# Design review: a minibinder for a Flavobacterium DUF7793 protein

The target is a DUF7793 domain-containing protein from Flavobacterium, possibly a single domain of it.

Target sequence: MIFYENELFILSISNSIVSLEFKSKTIINLSAAQNSVATRLQLQAKNIYPLFLDMRGVTDSDKAGRDYLAQYGFMLTKAVVIVVNPGVSSVITSFYLKRYTAEVPVKVFTEKLKAMEFLNTFI

Starting binder sequence: QSIFDKLKALEKASGSDKLRKISRKLEKVVEKMYDGVEENGKVNFSDYDAELEDIPEDVEELSDDSEVKDEMAQVIDLLIDFLFALLRVEQKQ

Computed backbone of the complex, before any changes:
Amino acid sequence: MIFYENELFILSISNSIVSLEFKSKTIINLSAAQNSVATRLQLQAKNIYPLFLDMRGVTDSDKAGRDYLAQYGFMLTKAVVIVVNPGVSSVITSFYLKRYTAEVPVKVFTEKLKAMEFLNTFI
Amino acid sequence: QSIFDKLKALEKASGSDKLRKISRKLEKVVEKMYDGVEENGKVNFSDYDAELEDIPEDVEELSDDSEVKDEMAQVIDLLIDFLFALLRVEQKQ
């Protein structure tokens, strides 16, 4: 098990899945986006994993952060699940993904267990 | 308030009738959400499911037109900024 934590997010690699969880009250600006991607890719060491992305702690974003994640956020992934709170967060994620041309399956969930069940089919 | 001004400016500047139609749909949805926040202190997104579902599909139909694509990206960014503002209002409860 590989584990990394800072003030903005928690990254781990376990059971052939990479998990990225943003902490409470996180703002996705360019610095946060760059930090999260650079750290994840470093930990993956060129290996390709399904990505479990928990965005429930995110409370704001700016264009630069969104653009960075759209270009680089899914590098070295086989599939992506995104966990968000129901309501406004789900709507935000739907519009965000319209700016993104995915080469891998990407699916949005409001329940962590269902997201993990889907993602495990790609191990 | 600021998002209404920007949507109206985009509506006037656009040469695409379809983009103007999408911008007008967005103005109506944003106005309804604003009114809902003023009345209830929160937004019930089930009231807007149809409008919110239609707009992403309309945007996909425009994505192949390079001149309109940049204008629509600005609209989507404005909407996301507005939705995060609403999210913060809901979290104060």

All structures and outcomes here were computed, and none was measured in an assay.

## The face around target F95 and the binder's tail

Trial 1 changed the binder from P to A at position 56 and from I to L at position 80, for a predicted gain over the starting design. In the binder's third helix, P56 had touched target F95 and K98, whereas A56 touched only F95. In the fourth helix, L80 kept isoleucine's contacts with target R66 and F95 and added Y96. Binder E90 also reached target V88, while binder F84 lost target V58. Alanine suits a helix better than proline, and leucine may have fitted the aromatic patch better, but neither change was tested alone. This design became the reference, the best so far and the basis for further changes.

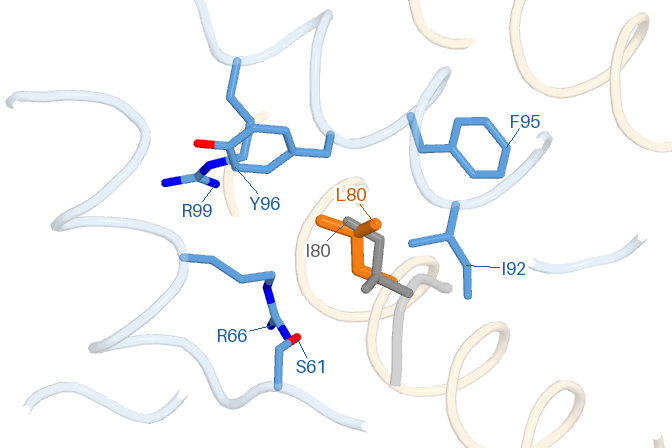
I to L at binder position 80 near target R66, F95 and Y96, with the old side chain gray, the new one orange and target residues blue. Each close-up shows one of several predicted models, with close polar atoms joined by dashes; the text goes by what most predictions agree on, which may be fewer bonds.

Trial 2, Q to N at position 93, was predicted to impair binding and was dropped. Q93, at the binder's C-terminal end, had no steady target contact, yet the variant could not be placed on the target with confidence. The contacts did not explain this.

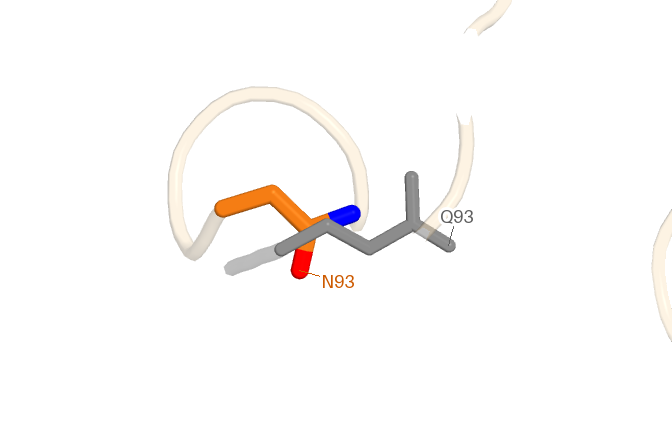
Q to N at binder position 93, with no target residue close enough to draw.

## The fourth helix and the target's charged residues

Trial 3 combined D to Y at position 77 with F to Q at position 84, and underperformed in silico. Binder D77 had formed salt bridges with target K63, R66 and R99, despite the like charge of target D67 nearby. Binder F84 had lain against target T59, D60, S61 and I92. The variant had no reliable binding mode and was discarded. Removing the charge, the aromatic ring or both could have been responsible.

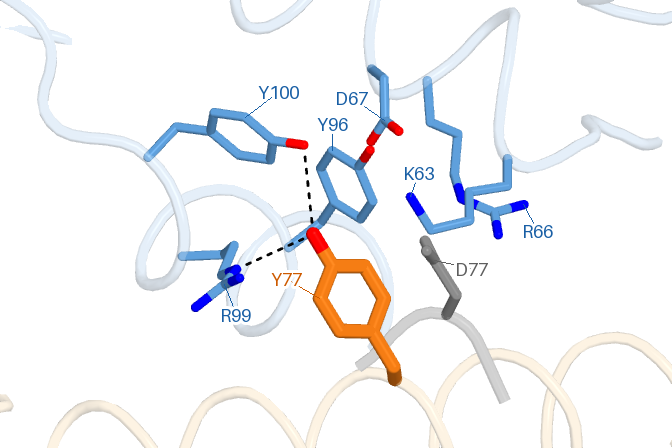
D to Y at binder position 77, near target K63, R66, D67 and R99.

Trial 4 introduced A to I at position 56, D to S at position 77 and R to F at position 88, with a large predicted loss. Neither serine nor phenylalanine could replace the salt bridges made by binder D77 and R88, the latter with target D60. Isoleucine also added branched bulk where A56 had met target F95. With the complex poorly defined, these effects could not be separated, and the reference stayed.

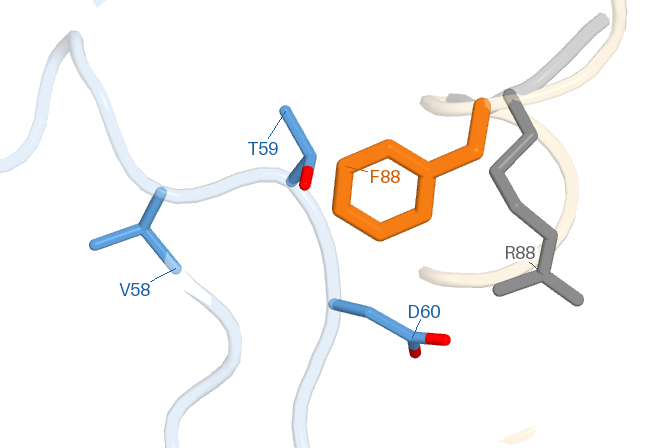
R to F at binder position 88 near target V58, T59 and D60, with the variant laid onto the earlier design's pose.

Trial 5, I to M at position 76, was predicted to be neutral. Binder I76 had rested against target R99. The longer methionine kept that contact and reached target F95, and binder A56 regained target K98. The added contacts brought no clear benefit, so isoleucine was retained.

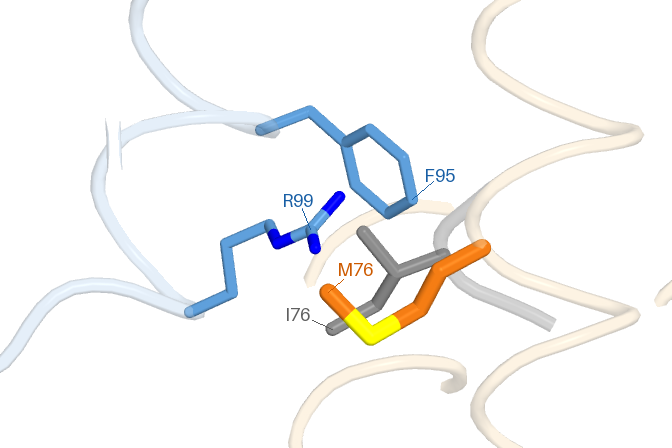
I to M at binder position 76, beside target F95 and R99.

## The nonpolar patch from target V88 to F95

In trial 6, E to F at position 90 was strongly disfavored by the calculation. Binder E90, late in the fourth helix, had touched target V88, and the variant's placement became uncertain. Although valine is a nonpolar partner, this position may have suited a flexible side chain whose charged tip could stay in water. The change was not kept.

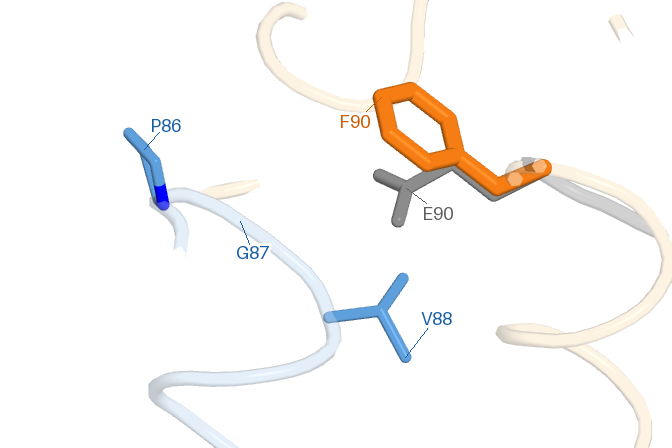
E to F at binder position 90, near target P86, G87 and V88.

Trial 7 paired L to F at position 83 with E to A at position 90, and was predicted to be deleterious. Binder L83 had nestled against target V91, I92 and F95, where a rigid ring may have been hard to accommodate. Alanine also shortened the side chain that had reached target V88. No trustworthy complex emerged to distinguish these possibilities, and both changes were dropped.

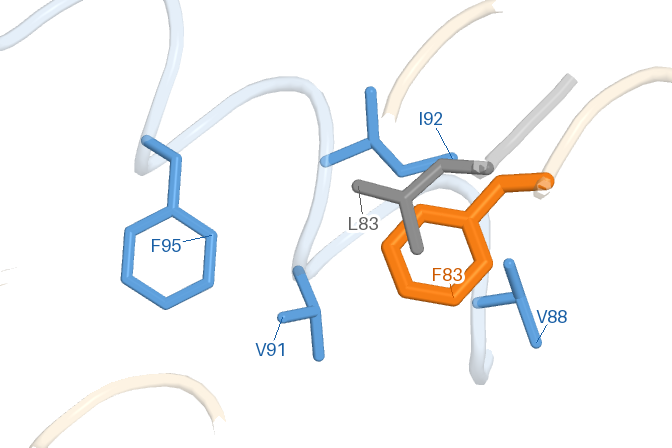
L to F at binder position 83, among target V88, V91, I92 and F95.

## The target's T59 loop and its neighbors

Trial 8 made I to R at position 55 and F to W at position 84, giving a predicted loss. Binder I55, in the third helix, had only grazed target F95, and arginine brought a charge toward that nonpolar surface. Tryptophan enlarged the ring lying between the target's T59 to S61 loop and I92. Either could have unsettled the fit, but the modelled arrangement was too uncertain to tell. The reference was unchanged.

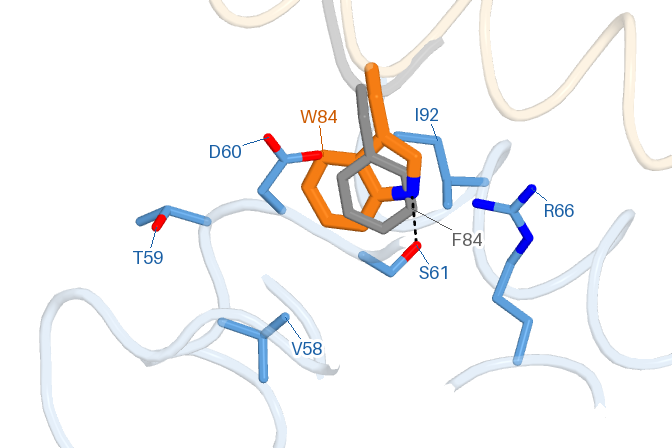
F to W at binder position 84, near target T59, D60, S61 and I92.

Trial 9 changed L to V at position 80, F to A at position 84 and L to A at position 86, and underperformed badly in silico. Binder L80 had contacted target R66, F95 and Y96, F84 had met the loop and I92, and L86 had touched V88. Shrinking all three probably removed too much nonpolar surface from the fourth helix. The variant lacked a credible pose and was set aside.

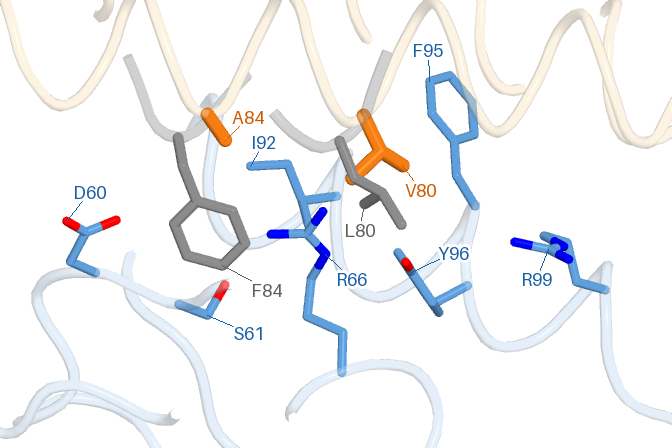
L to V at binder position 80 and F to A at position 84, near target R66, I92, F95 and Y96.

Trial 10, F to Y at position 84, was predicted to weaken binding and was not adopted. One added hydroxyl was enough to leave the binder's placement in doubt. The space by target T59, D60, S61 and I92 may have offered neither room nor a hydrogen-bond partner for it.

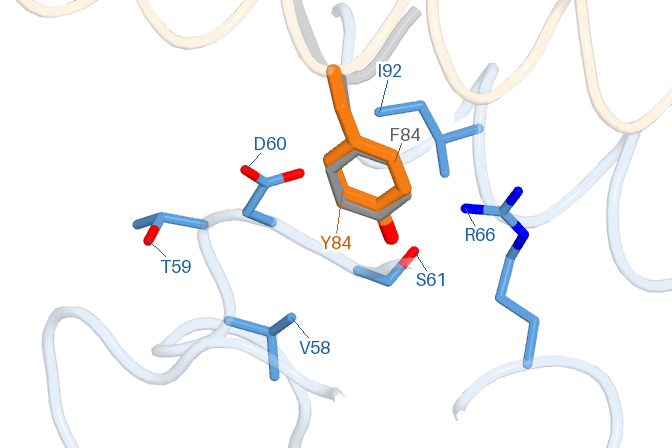
F to Y at binder position 84, beside target T59, D60, S61 and I92.

Trial 11 brought together A to G at position 56, L to Y at position 83 and F to I at position 84, and the calculation disfavored it. Glycine removed the methyl group facing target F95 and tends to loosen helices. Tyrosine put a polar-tipped ring toward target V91, I92 and F95, while isoleucine replaced the ring by the target loop with a branched side chain. No dependable complex showed which mattered, and none was carried forward.

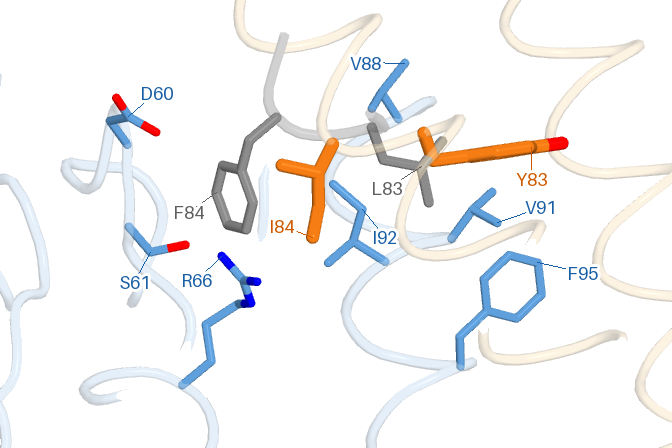
L to Y at binder position 83 and F to I at position 84, near target S61, V91, I92 and F95.

## The target's basic cluster

Trial 12 tested D to S at position 77 alone, and the result was a predicted loss. Binder S77 still touched target K63, but the salt bridges to K63, R66 and R99 were gone. This suggested that the negative charge was useful opposite these basic residues, and aspartate stayed.

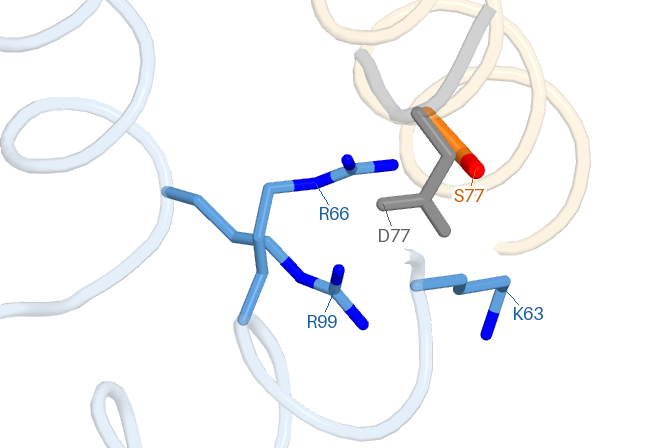
D to S at binder position 77, facing target K63, R66 and R99.

## The third and fourth helices along the target's V88 to R99 helix

Trial 13, L to F at position 52, produced a large predicted gain. Binder L52, in the third helix, had touched only target V91, whereas F52 reached both V91 and F95. Binder A56 also picked up target K98, and binder L83 picked up target V88. The larger ring plausibly filled spare room and seated both helices more snugly on the nonpolar patch. This variant became the reference.

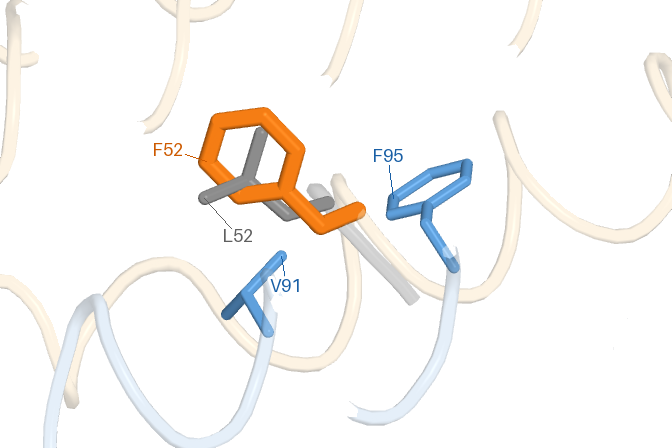
L to F at binder position 52, beside target V91 and F95.

Trial 14 changed L to Y at position 79, F to L at position 84 and L to M at position 87, and outperformed the reference in silico. Binder Y79 kept the contact with target F95, and M87 kept those with target T59, V88 and I92. Binder L84 held on to target I92 but gave up T59, D60 and S61.

The binder also shifted on the target. Its D49 reached target P86 and its F52 reached G87 and V88, while its A56 lost F95 and K98 and its E60 stopped resting against K98. The smaller residue at 84 may have permitted this repositioning, although no change could be credited individually. All three entered the new reference.

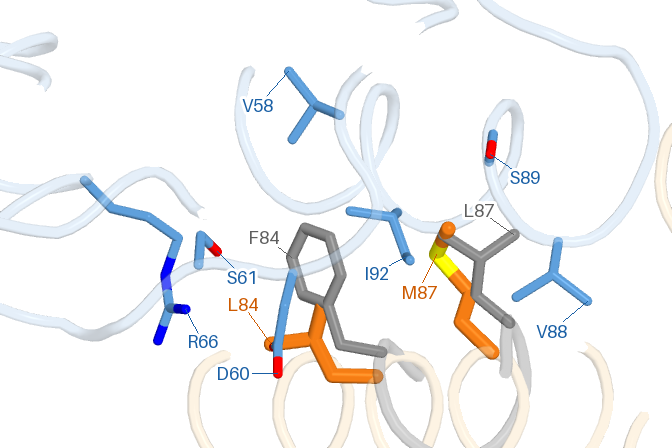
L to M at binder position 87 and F to L at position 84, near target D60, S61, V88 and I92.

## The fourth helix between target T59 and R99

Trial 15 combined D to I at position 77, M to R at position 87 and Q to H at position 91, and was predicted to impair binding severely. Binder I77 lost aspartate's packing and salt bridge with target R99. Binder R87 traded methionine's contacts with target T59, V88 and I92 for a hydrogen bond to S89. Binder H91 made no steady contact, whereas Q91 had touched target T59 and hydrogen-bonded to its backbone.

Binder A73 also lost target R99, and binder I76 lost K98. New contacts from binder E53 to target P86 and from binder E60 to target S94 apparently could not make up for weakening both ends of the helix. The variant was discarded.

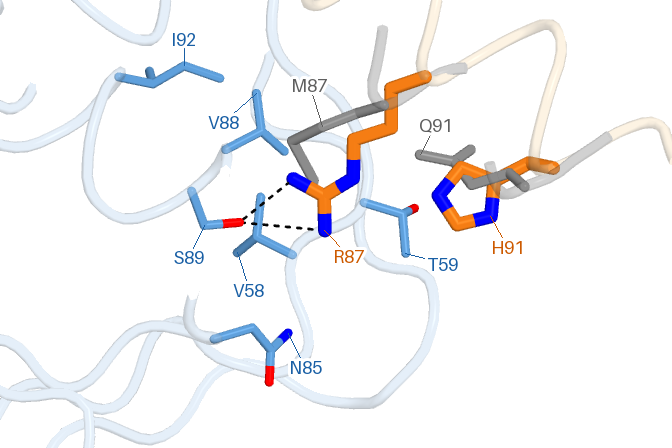
M to R at binder position 87 and Q to H at position 91, near target T59, V88, S89 and I92.

Trial 16, L to F at position 84 with Q to N at position 93, gave a large predicted loss and was dropped. Binder F84 added target T59, D60 and S61 to the I92 contact, and binder D77 gained a salt bridge with target R66. However, binder A73 lost its backbone hydrogen bond to target R99, I76 lost K98, and D77 no longer lay against R99. The ring may have pulled the helix away from those residues. Position 93 had no steady contact before or after, but that change had been unfavorable alone and could have contributed.

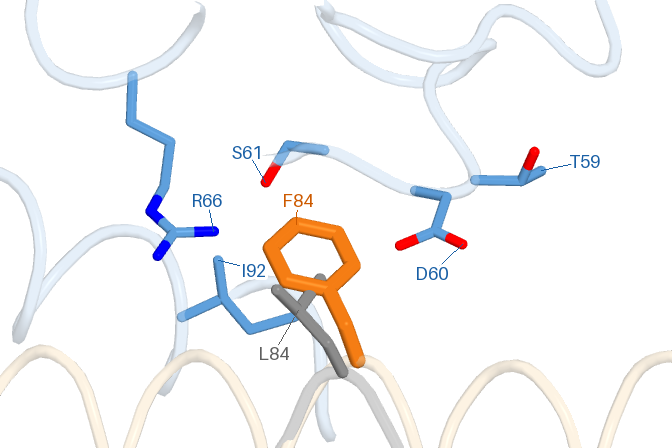
L to F at binder position 84, near target T59, D60, S61 and I92.

Trial 17 paired I to M at position 76 with L to F at position 84, and was predicted to be strongly deleterious. Binder M76 kept target F95 and R99 but lost K98, while F84 again met the target loop. The binder moved, gaining contacts from its E53 and E60 to target K98 and from its A56 to target F95. It lost the contacts of its D49 with target P86 and its F52 with G87 and V88, largely undoing the shift of trial 14. Phenylalanine at 84, shared with trial 16, was the likelier cause, though methionine at 76 had been neutral only in the earlier pose. The reference stood.

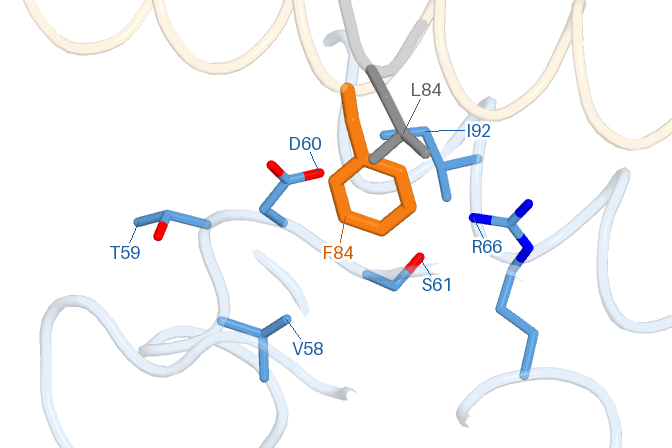
L to F at binder position 84, beside target V58, T59, D60, S61 and I92.

## The resulting interface

The best design came from trial 14. It carried F52, A56, Y79, L80, L84 and M87, had a confidently modelled interface, and was predicted to bind far better than the starting design.

Final binder sequence: QSIFDKLKALEKASGSDKLRKISRKLEKVVEKMYDGVEENGKVNFSDYDAEFEDIAEDVEELSDDSEVKDEMAQVIDLYLDFLLALMRVEQKQ

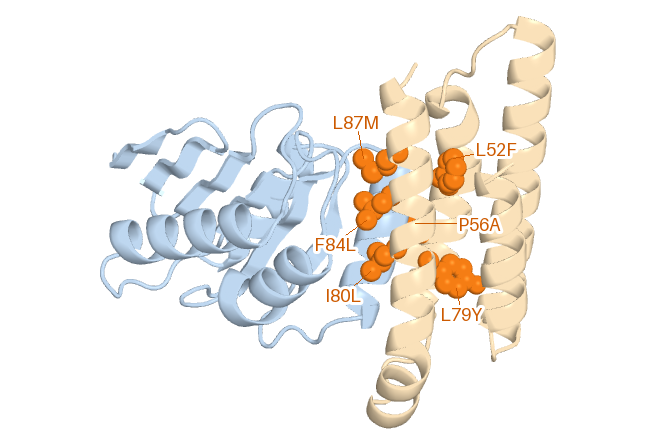
The whole final complex, with the target pale blue, the binder pale orange and the side chains that differ from the start as orange spheres.

## What the target wants from a binder

The predictions favored nonpolar coverage of target V88, V91, I92 and F95. The clearest single gain came from an aromatic ring at binder position 52. Around it, the best design used a small A56, aliphatic I76, L80, L83, L84 and L86, a flexible M87, and Y79 against target F95. Support for most of these came from combined changes or modelled contacts.

At the edges, the predictions favored an acidic residue at binder position 77, facing the target's basic cluster. The best design also paired binder D64 with target K98, R88 with target D60, and Q91 with the backbone of target T59. Backbone hydrogen bonds from binder E60 and L62 to target K98, and from binder A73 to target R99, completed that rim.

The calculation disfavored removing the charge at binder position 77, placing phenylalanine at 90, asparagine at 93 or tyrosine at 84, and shrinking several nonpolar residues at once. Rings at 83 and arginine at 55 or 87 appeared only in unfavorable combinations. Once Y79 and M87 were present, both designs that restored F84 were predicted to be much poorer, even though the ring touched more of the target. The predictions thus favored side chains that suited the pose as a whole over those that merely added contacts.